Recognition of a helical face on a type I restriction-modification specificity protein

A long helix offers a binder little to enclose. Recognition has to be assembled along its length, by covering nonpolar side chains while accommodating the charged groups between them. This is the problem posed by the C-terminal helical region of a type I restriction-modification DNA specificity domain-containing protein from the Bacteroidota/Chlorobiota group, where leucines and isoleucines are interspersed with acidic and basic residues.

Target sequence: MPILNSISSIRTGVYLQPLVKGDARYLQIKDFNSRGEFTGGPVAEIQMETKLERHLLKQGDILFAAKGSKNFAAVISELAKPSVASSAFFVIRQSSGYLPEFLAWFINHPRTQNELKVEAKGSAMHSISIKALEALEVSLPDKKTQELIVMIDKLRSREKELSNELDEIKDSLIDTKIFSKIRQ

Starting design, a 70-residue minibinder: MTEEELKERMRKAVEEHKEVSEPLKKPLQELLDKLAEENPEADRSARQIVKISFEARQRENAIYEWLIKN

In silico complex, binder last:
Amino acid sequence: MPILNSISSIRTGVYLQPLVKGDARYLQIKDFNSRGEFTGGPVAEIQMETKLERHLLKQGDILFAAKGSKNFAAVISELAKPSVASSAFFVIRQSSGYLPEFLAWFINHPRTQNELKVEAKGSAMHSISIKALEALEVSLPDKKTQELIVMIDKLRSREKELSNELDEIKDSLIDTKIFSKIRQ
Amino acid sequence: MTEEELKERMRKAVEEHKEVSEPLKKPLQELLDKLAEENPEADRSARQIVKISFEARQRENAIYEWLIKN
């Protein structure tokens, strides 16, 4: 099993003072939910400078939220505007040809999360260090298996949301039918 | 929310659930086939779990369809 640092480059994001208006987005942890999905709310901006060009995000980069209580991985899938990540993130960029959505799934998996949290508790710091992330052992199957896992995860996640909604509606329907019968 | 509004919400959710569940079968079977090449003795249990899970989903959808009608 390769370690993450052998299949990716990992960099800390950059600390910048956000502006109301600028020519690039400044992505912060608050812009994502606990599953690593962009919330669609307003995003802070910054003014691009030549020295920031090395921090520009590319499609397929993964933002790992290293600080805070939620240590999610988020794949950068759209770049309508130049973007940089705040220093609360580690930016993972593949150097091997793995599927970024697979790596994000692997990192977000409860077993991986538990391993990362055990390593954090064993250190003087409770946050996840870049060295702990770099040393993460990655189960990296072939591309077809990666594609299958990502597809299954996406479909099962949506199915679970729908099952939960259906269960709530079912309970409401049963309550409504019982109440209507009593009031007759 | 009225009973009729709840039934309509349920009808829409059941339809989307079927649209999500049906495409899930093939990728799961393909993954199990690939994993069976590496661990044949685990394959029978995994296939049985997947089969039972889809059967359970079918029974749940029948319950929801009954509630919509009644």

The binder lays its first helix along the site, with further contacts from its second helix and its C-terminus. All structures here are models, and every verdict on binding is a prediction drawn from them rather than a measurement. Mutations always refer to the binder. Each variant is built on and compared with the reference, the best design so far, which is initially the starting design.

1. The L28I variant's predicted binding parallels that of the reference, so the mutation is not retained. In the binder's first helix, leucine and isoleucine both rest against target I152. The isomers offer similar nonpolar bulk, and this contact seems indifferent to where the side chain branches.

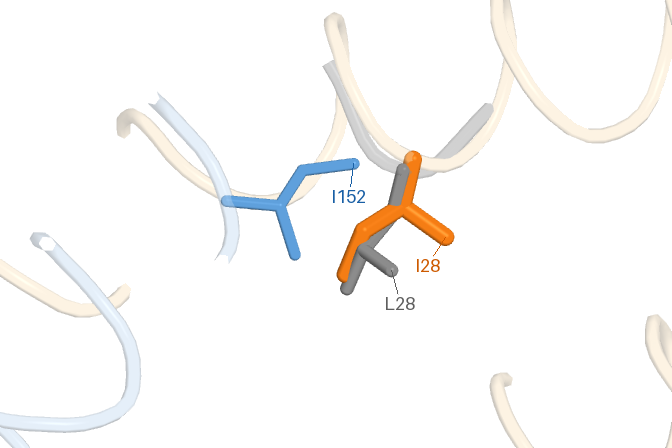
L28I beside target I152, with the old side chain in gray, the new one in orange and target residues in blue. Each close-up shows one of several predicted models, with close polar atoms joined by dashes; the discussion ignores those that don't recur across predictions.

2. L24Q/R57H signals a possible loss of affinity in the model and is set aside. Binder L24 lies against target I152, L155 and R156; glutamine keeps the latter two, leaves I152 and hydrogen-bonds to target E159. On the second helix, histidine replaces the salt bridge from binder R57 to E159 with a hydrogen bond. The new polar contacts probably fail to repay the lost nonpolar cover and ion pair, although the cost cannot be divided between the mutations.

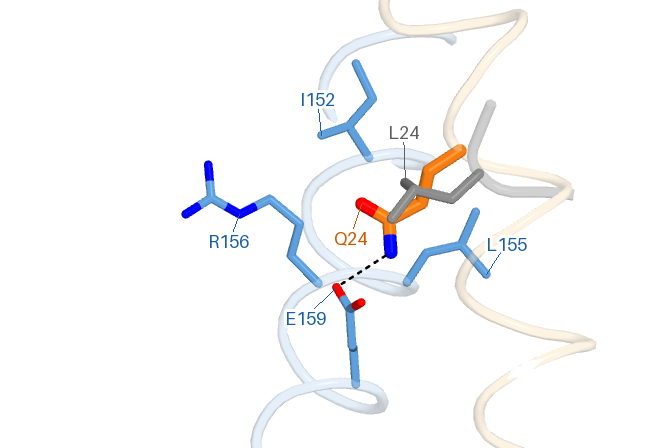
L24Q with target I152, L155, R156 and E159.

3. L6E/L31F appears inconsequential for predicted binding, and the reference stands. Near the start of the first helix, binder L6 touches target I169, S172 and L173; glutamate gives up I169 but hydrogen-bonds to S172 and still meets L173. Farther along, phenylalanine at binder position 31 keeps target I152 and exchanges L148 for T145 and I149. Both mutations may be tolerated, or their effects may cancel.

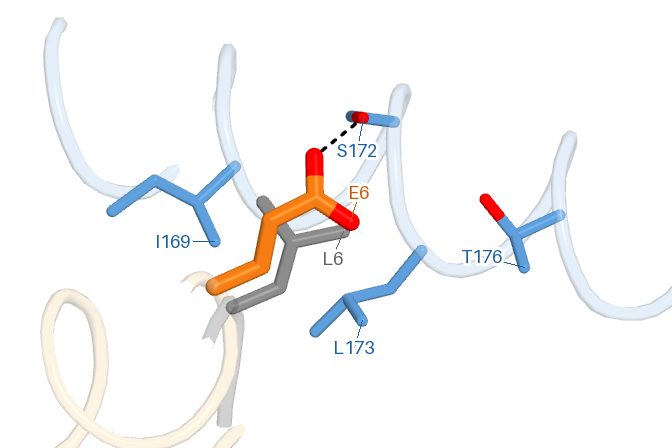
L6E with target I169, S172, L173 and T176.

4. With K7R/P27D in place, the binder is predicted to underperform the reference, and neither mutation is kept. Binder K7 lies on target L173, near the like charge of target K177; arginine preserves that proximity but loses the packing. Binder P27 covers target M151 and I152, whereas aspartate only grazes L155. Binder L6, R9 and V14 also lose contacts. Placing a carboxylate by a nonpolar patch is a plausible cost, but it is not tested alone.

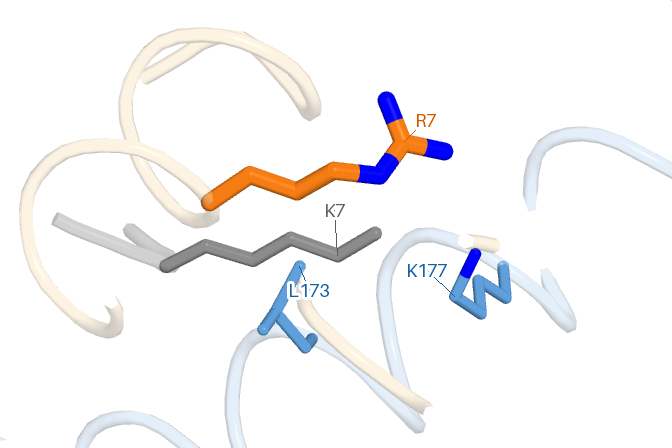
K7R with target L173 and K177.

5. The K7L/R57E variant's predicted binding falls far below that of the reference, and it is discarded. The model finds no reliable placement for this binder, so its new contacts cannot be read. Leucine removes the charge that binder K7 holds near target K177, while glutamate puts an acid where binder R57 pairs with target E159. Repulsion between the carboxylates is a reasonable suspicion, though only that.

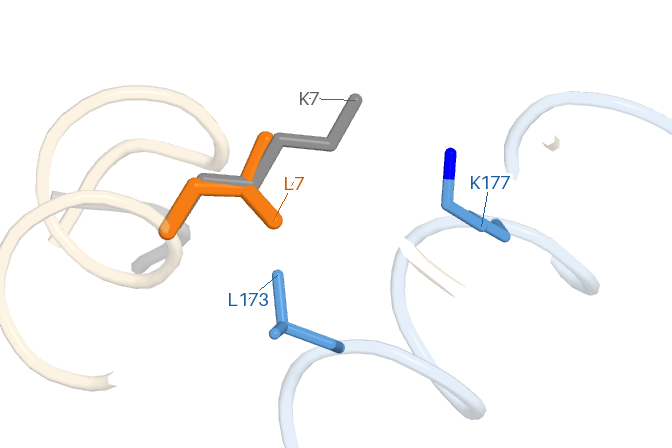
K7L with target L173 and K177.

6. For E30K, the model points to a loss of affinity, and the glutamate stays. Binder E30, late in the first helix, forms a salt bridge with target K144 and leans on target L148. Lysine maintains the L148 contact but cannot pair with another lysine. Since the packing survives, the reversal of charge is the likely cause.

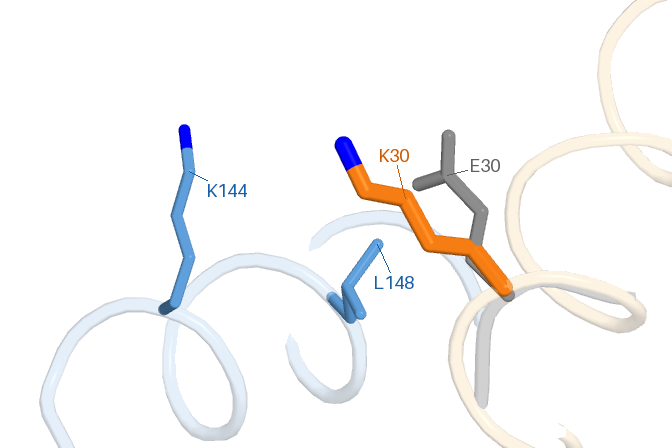
E30K with target K144 and L148.

7. E3F appears detrimental to predicted binding and is not adopted. At the binder's N-terminal end, E3 makes a salt bridge with target K177. Phenylalanine instead spreads over target L173, T176 and K177, and binder K7 no longer sits close to K177. Even this broader contact is apparently worth less than a complementary charge.

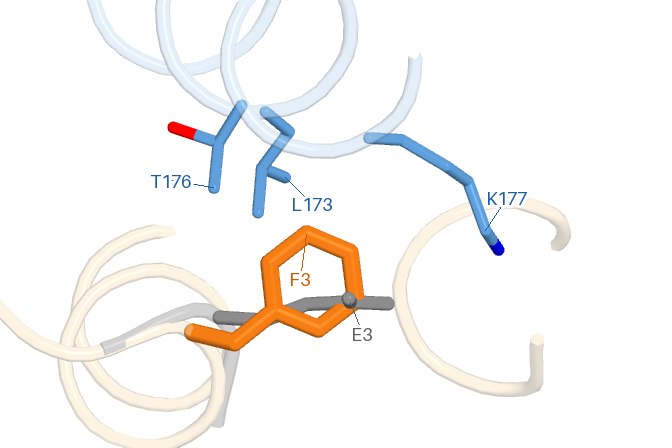
E3F with target L173, T176 and K177.

8. With K34R in place, the binder is predicted to outperform the reference, and this variant becomes the new reference. At the far end of the first helix, both residues form a salt bridge with D142, in a target loop, while the packing shifts from target T145 to K144. The broad guanidinium group of arginine may engage the carboxylate with better geometry than lysine allows.

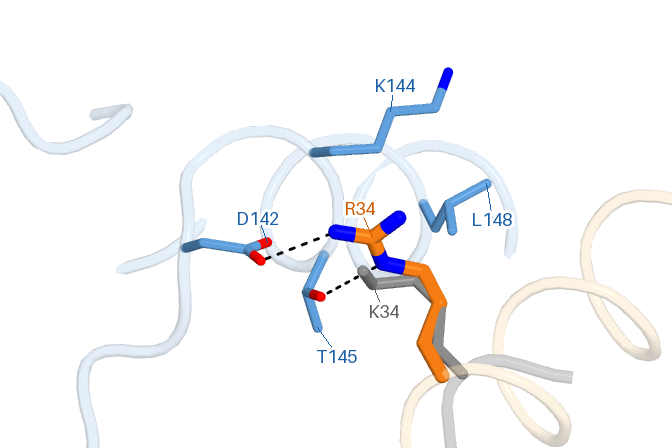
K34R with target D142, K144, T145 and L148.

9. The H17Y/E60K variant's predicted binding surpasses that of the reference, and both mutations are carried forward. Midway along the first helix, tyrosine keeps histidine's contacts with target E159, L162 and L166 but drops its hydrogen bond to target S163. That serine now bonds to K60 on the binder's second helix, where glutamate had no lasting contact. Binder Y64 gains a hydrogen bond to target D167, while binder S21 trades its bond to E159 for packing. A larger ring over the leucines and the removal of an acid near an acidic surface could each contribute.

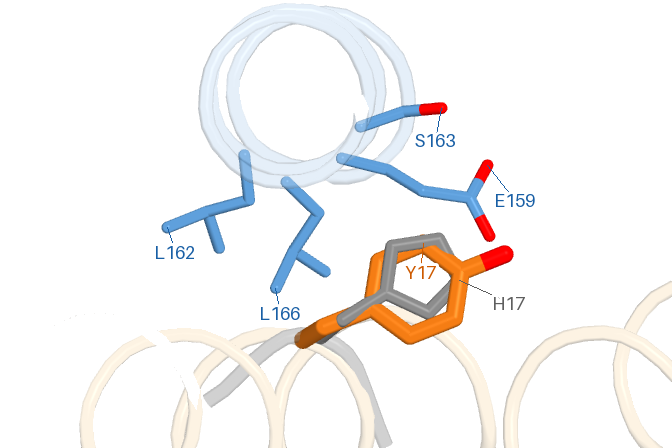
H17Y with target E159, L162, S163 and L166.

10. M10V/S21R registers a large predicted loss of affinity, leaving the reference unchanged. Binder M10 reaches across target L166, I169, K170 and L173, but the shorter valine retains only I169. Arginine at binder position 21 hardly meets target E159, against which serine had rested. Binder Y17 also loses target L166, and new polar contacts from binder Y17 and K60 do not compensate. Uncovering the nonpolar patch is a likely cause, although the arginine may share responsibility.

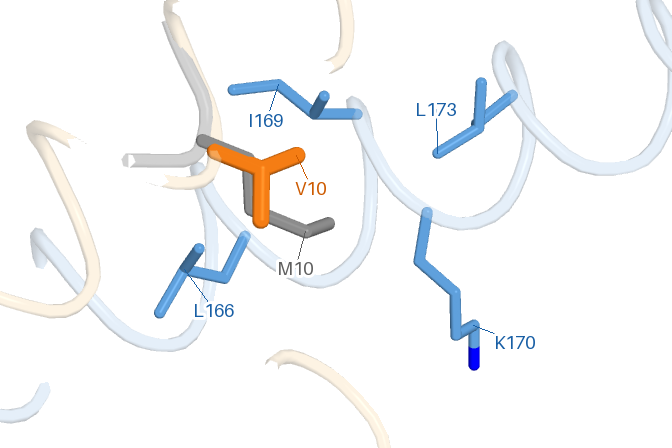
M10V with target L166, I169, K170 and L173.

11. L24G appears severely detrimental to predicted binding and is rejected. Glycine has no side chain to replace the contacts of binder L24 with target I152, L155 and R156, and binder S21 slips off target E159. Glycine may also loosen the helix. Together with the glutamine in variant 2, this suggests that the position needs a substantial nonpolar side chain.

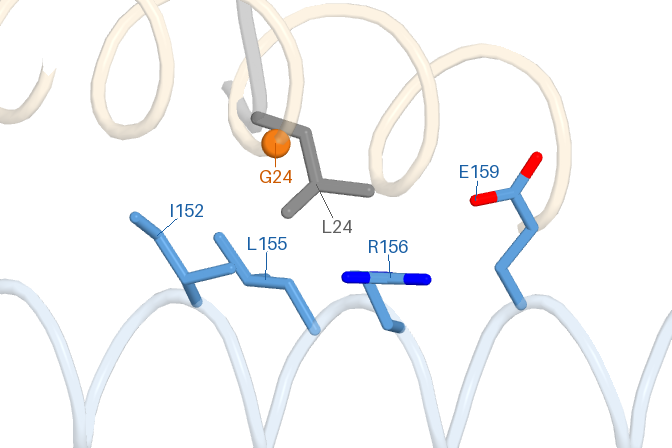
L24G with target I152, L155, R156 and E159.

12. With L31F/R34M in place, the binder is expected to underperform the reference, which is retained. Binder L31 nestles against target L148, I149 and I152, whereas phenylalanine here only skims that patch. In the current reference, binder R34 pairs with target D142, touches K144 and hydrogen-bonds to T145; methionine merely rests on T145. Because L31F also occurs in the neutral variant 3, the lost salt bridge is the stronger suspect, though the ring sits differently in the two models.

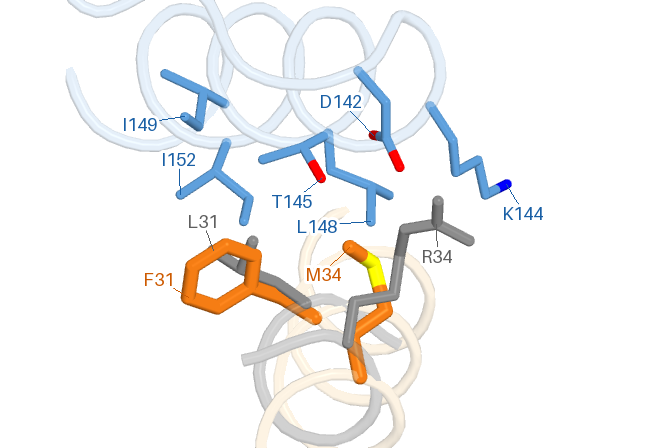
L31F/R34M with target D142, K144, T145, L148, I149 and I152.

13. The R9K variant's predicted binding is comparable to that of the reference, and arginine remains. Lysine preserves the contact of binder R9 with target I169 but loses its salt bridge to target E165. Meanwhile, binder E3 gains packing against target K177. The bridge to E165 seems dispensable, at least while the positive charge and nonpolar stem are conserved.

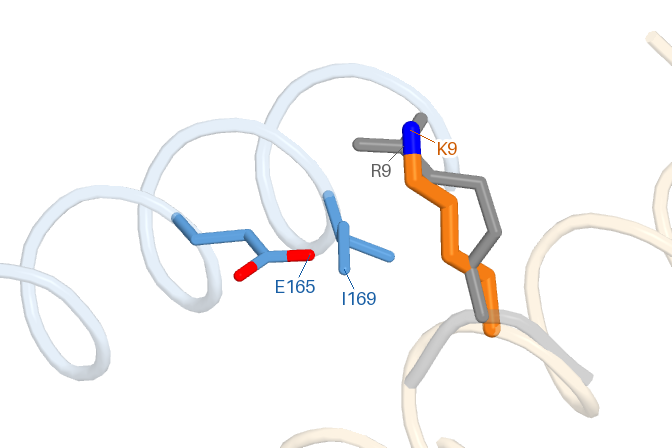
R9K with target E165 and I169.

14. For L35N/K60N, the model indicates little change in affinity, and the reference stands. At binder position 35, leucine and asparagine alike only brush target T145. Asparagine at binder position 60 loses the hydrogen bond to target S163, and the bond from binder Y64 to target D167 disappears too. These bonds therefore seem to add little, so the gain in variant 9 may owe more to the tyrosine or to removing the glutamate.

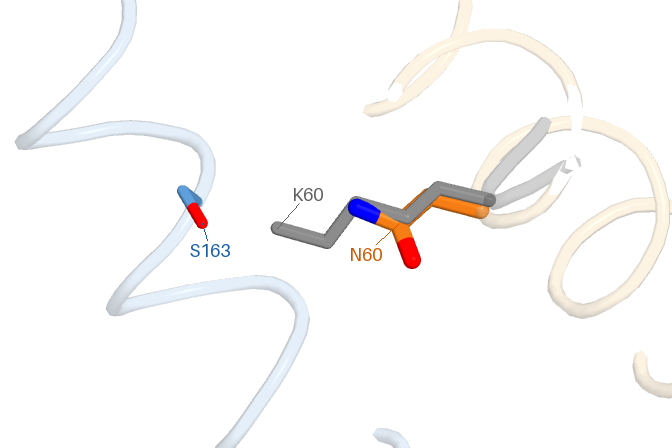
K60N with target S163.

15. A13V/P23A appears beneficial to predicted binding, and both mutations enter the reference. Alanine at binder position 13 touches only target L166, while valine extends to L162 and E165 as well. Alanine at binder position 23 settles against target L155, which proline hardly reaches. Binder V20 gains contact with target L162, and binder S21 recovers its hydrogen bond to target E159. Fuller packing and a more regular helix without the proline are both plausible explanations, and this variant does not separate them.

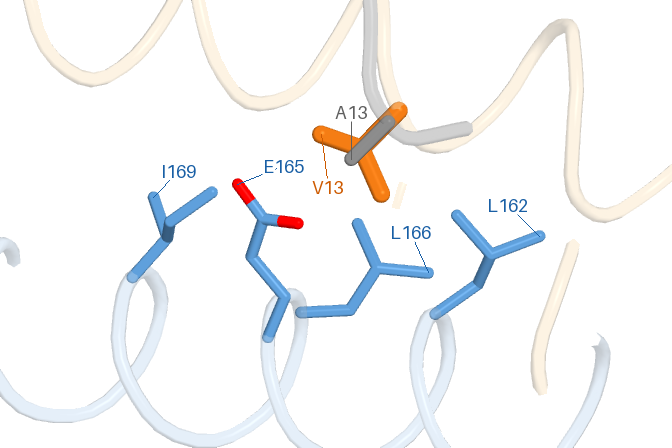
A13V with target L162, E165, L166 and I169.

The best design overall carries A13V/H17Y/P23A/K34R/E60K. Its interface is modeled with confidence, and it is predicted to bind far better than the starting design.

Final sequence: MTEEELKERMRKVVEEYKEVSEALKKPLQELLDRLAEENPEADRSARQIVKISFEARQRKNAIYEWLIKN

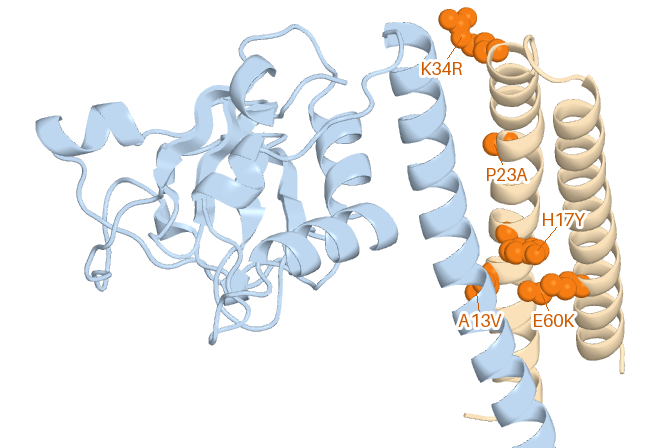
The final complex, with the target in pale blue, the binder in pale orange and the side chains that differ from the start as orange spheres.

For this target, the predictions favor continuous nonpolar cover from I152 to L173. The clearest requirement is a leucine-sized hydrophobic residue at binder position 24. Evidence from paired mutations also supports a long side chain such as methionine at 10, valine at 13, tyrosine at 17, alanine at 23 and an uncharged residue at 27. Binder positions 9 and 28 accept conservative replacements.

Around this core, the predictions favor complementary charge: binder E3 opposite target K177, binder R34 opposite target D142 and, less certainly, binder R57 opposite target E159. Glutamate is preferred to lysine at binder position 30, near target K144, even though their salt bridge is absent from the final model. The changes to avoid are those that shrink the central nonpolar side chains or make them polar, bring like charges together, or trade the salt bridge at either end of the helix for hydrophobic bulk.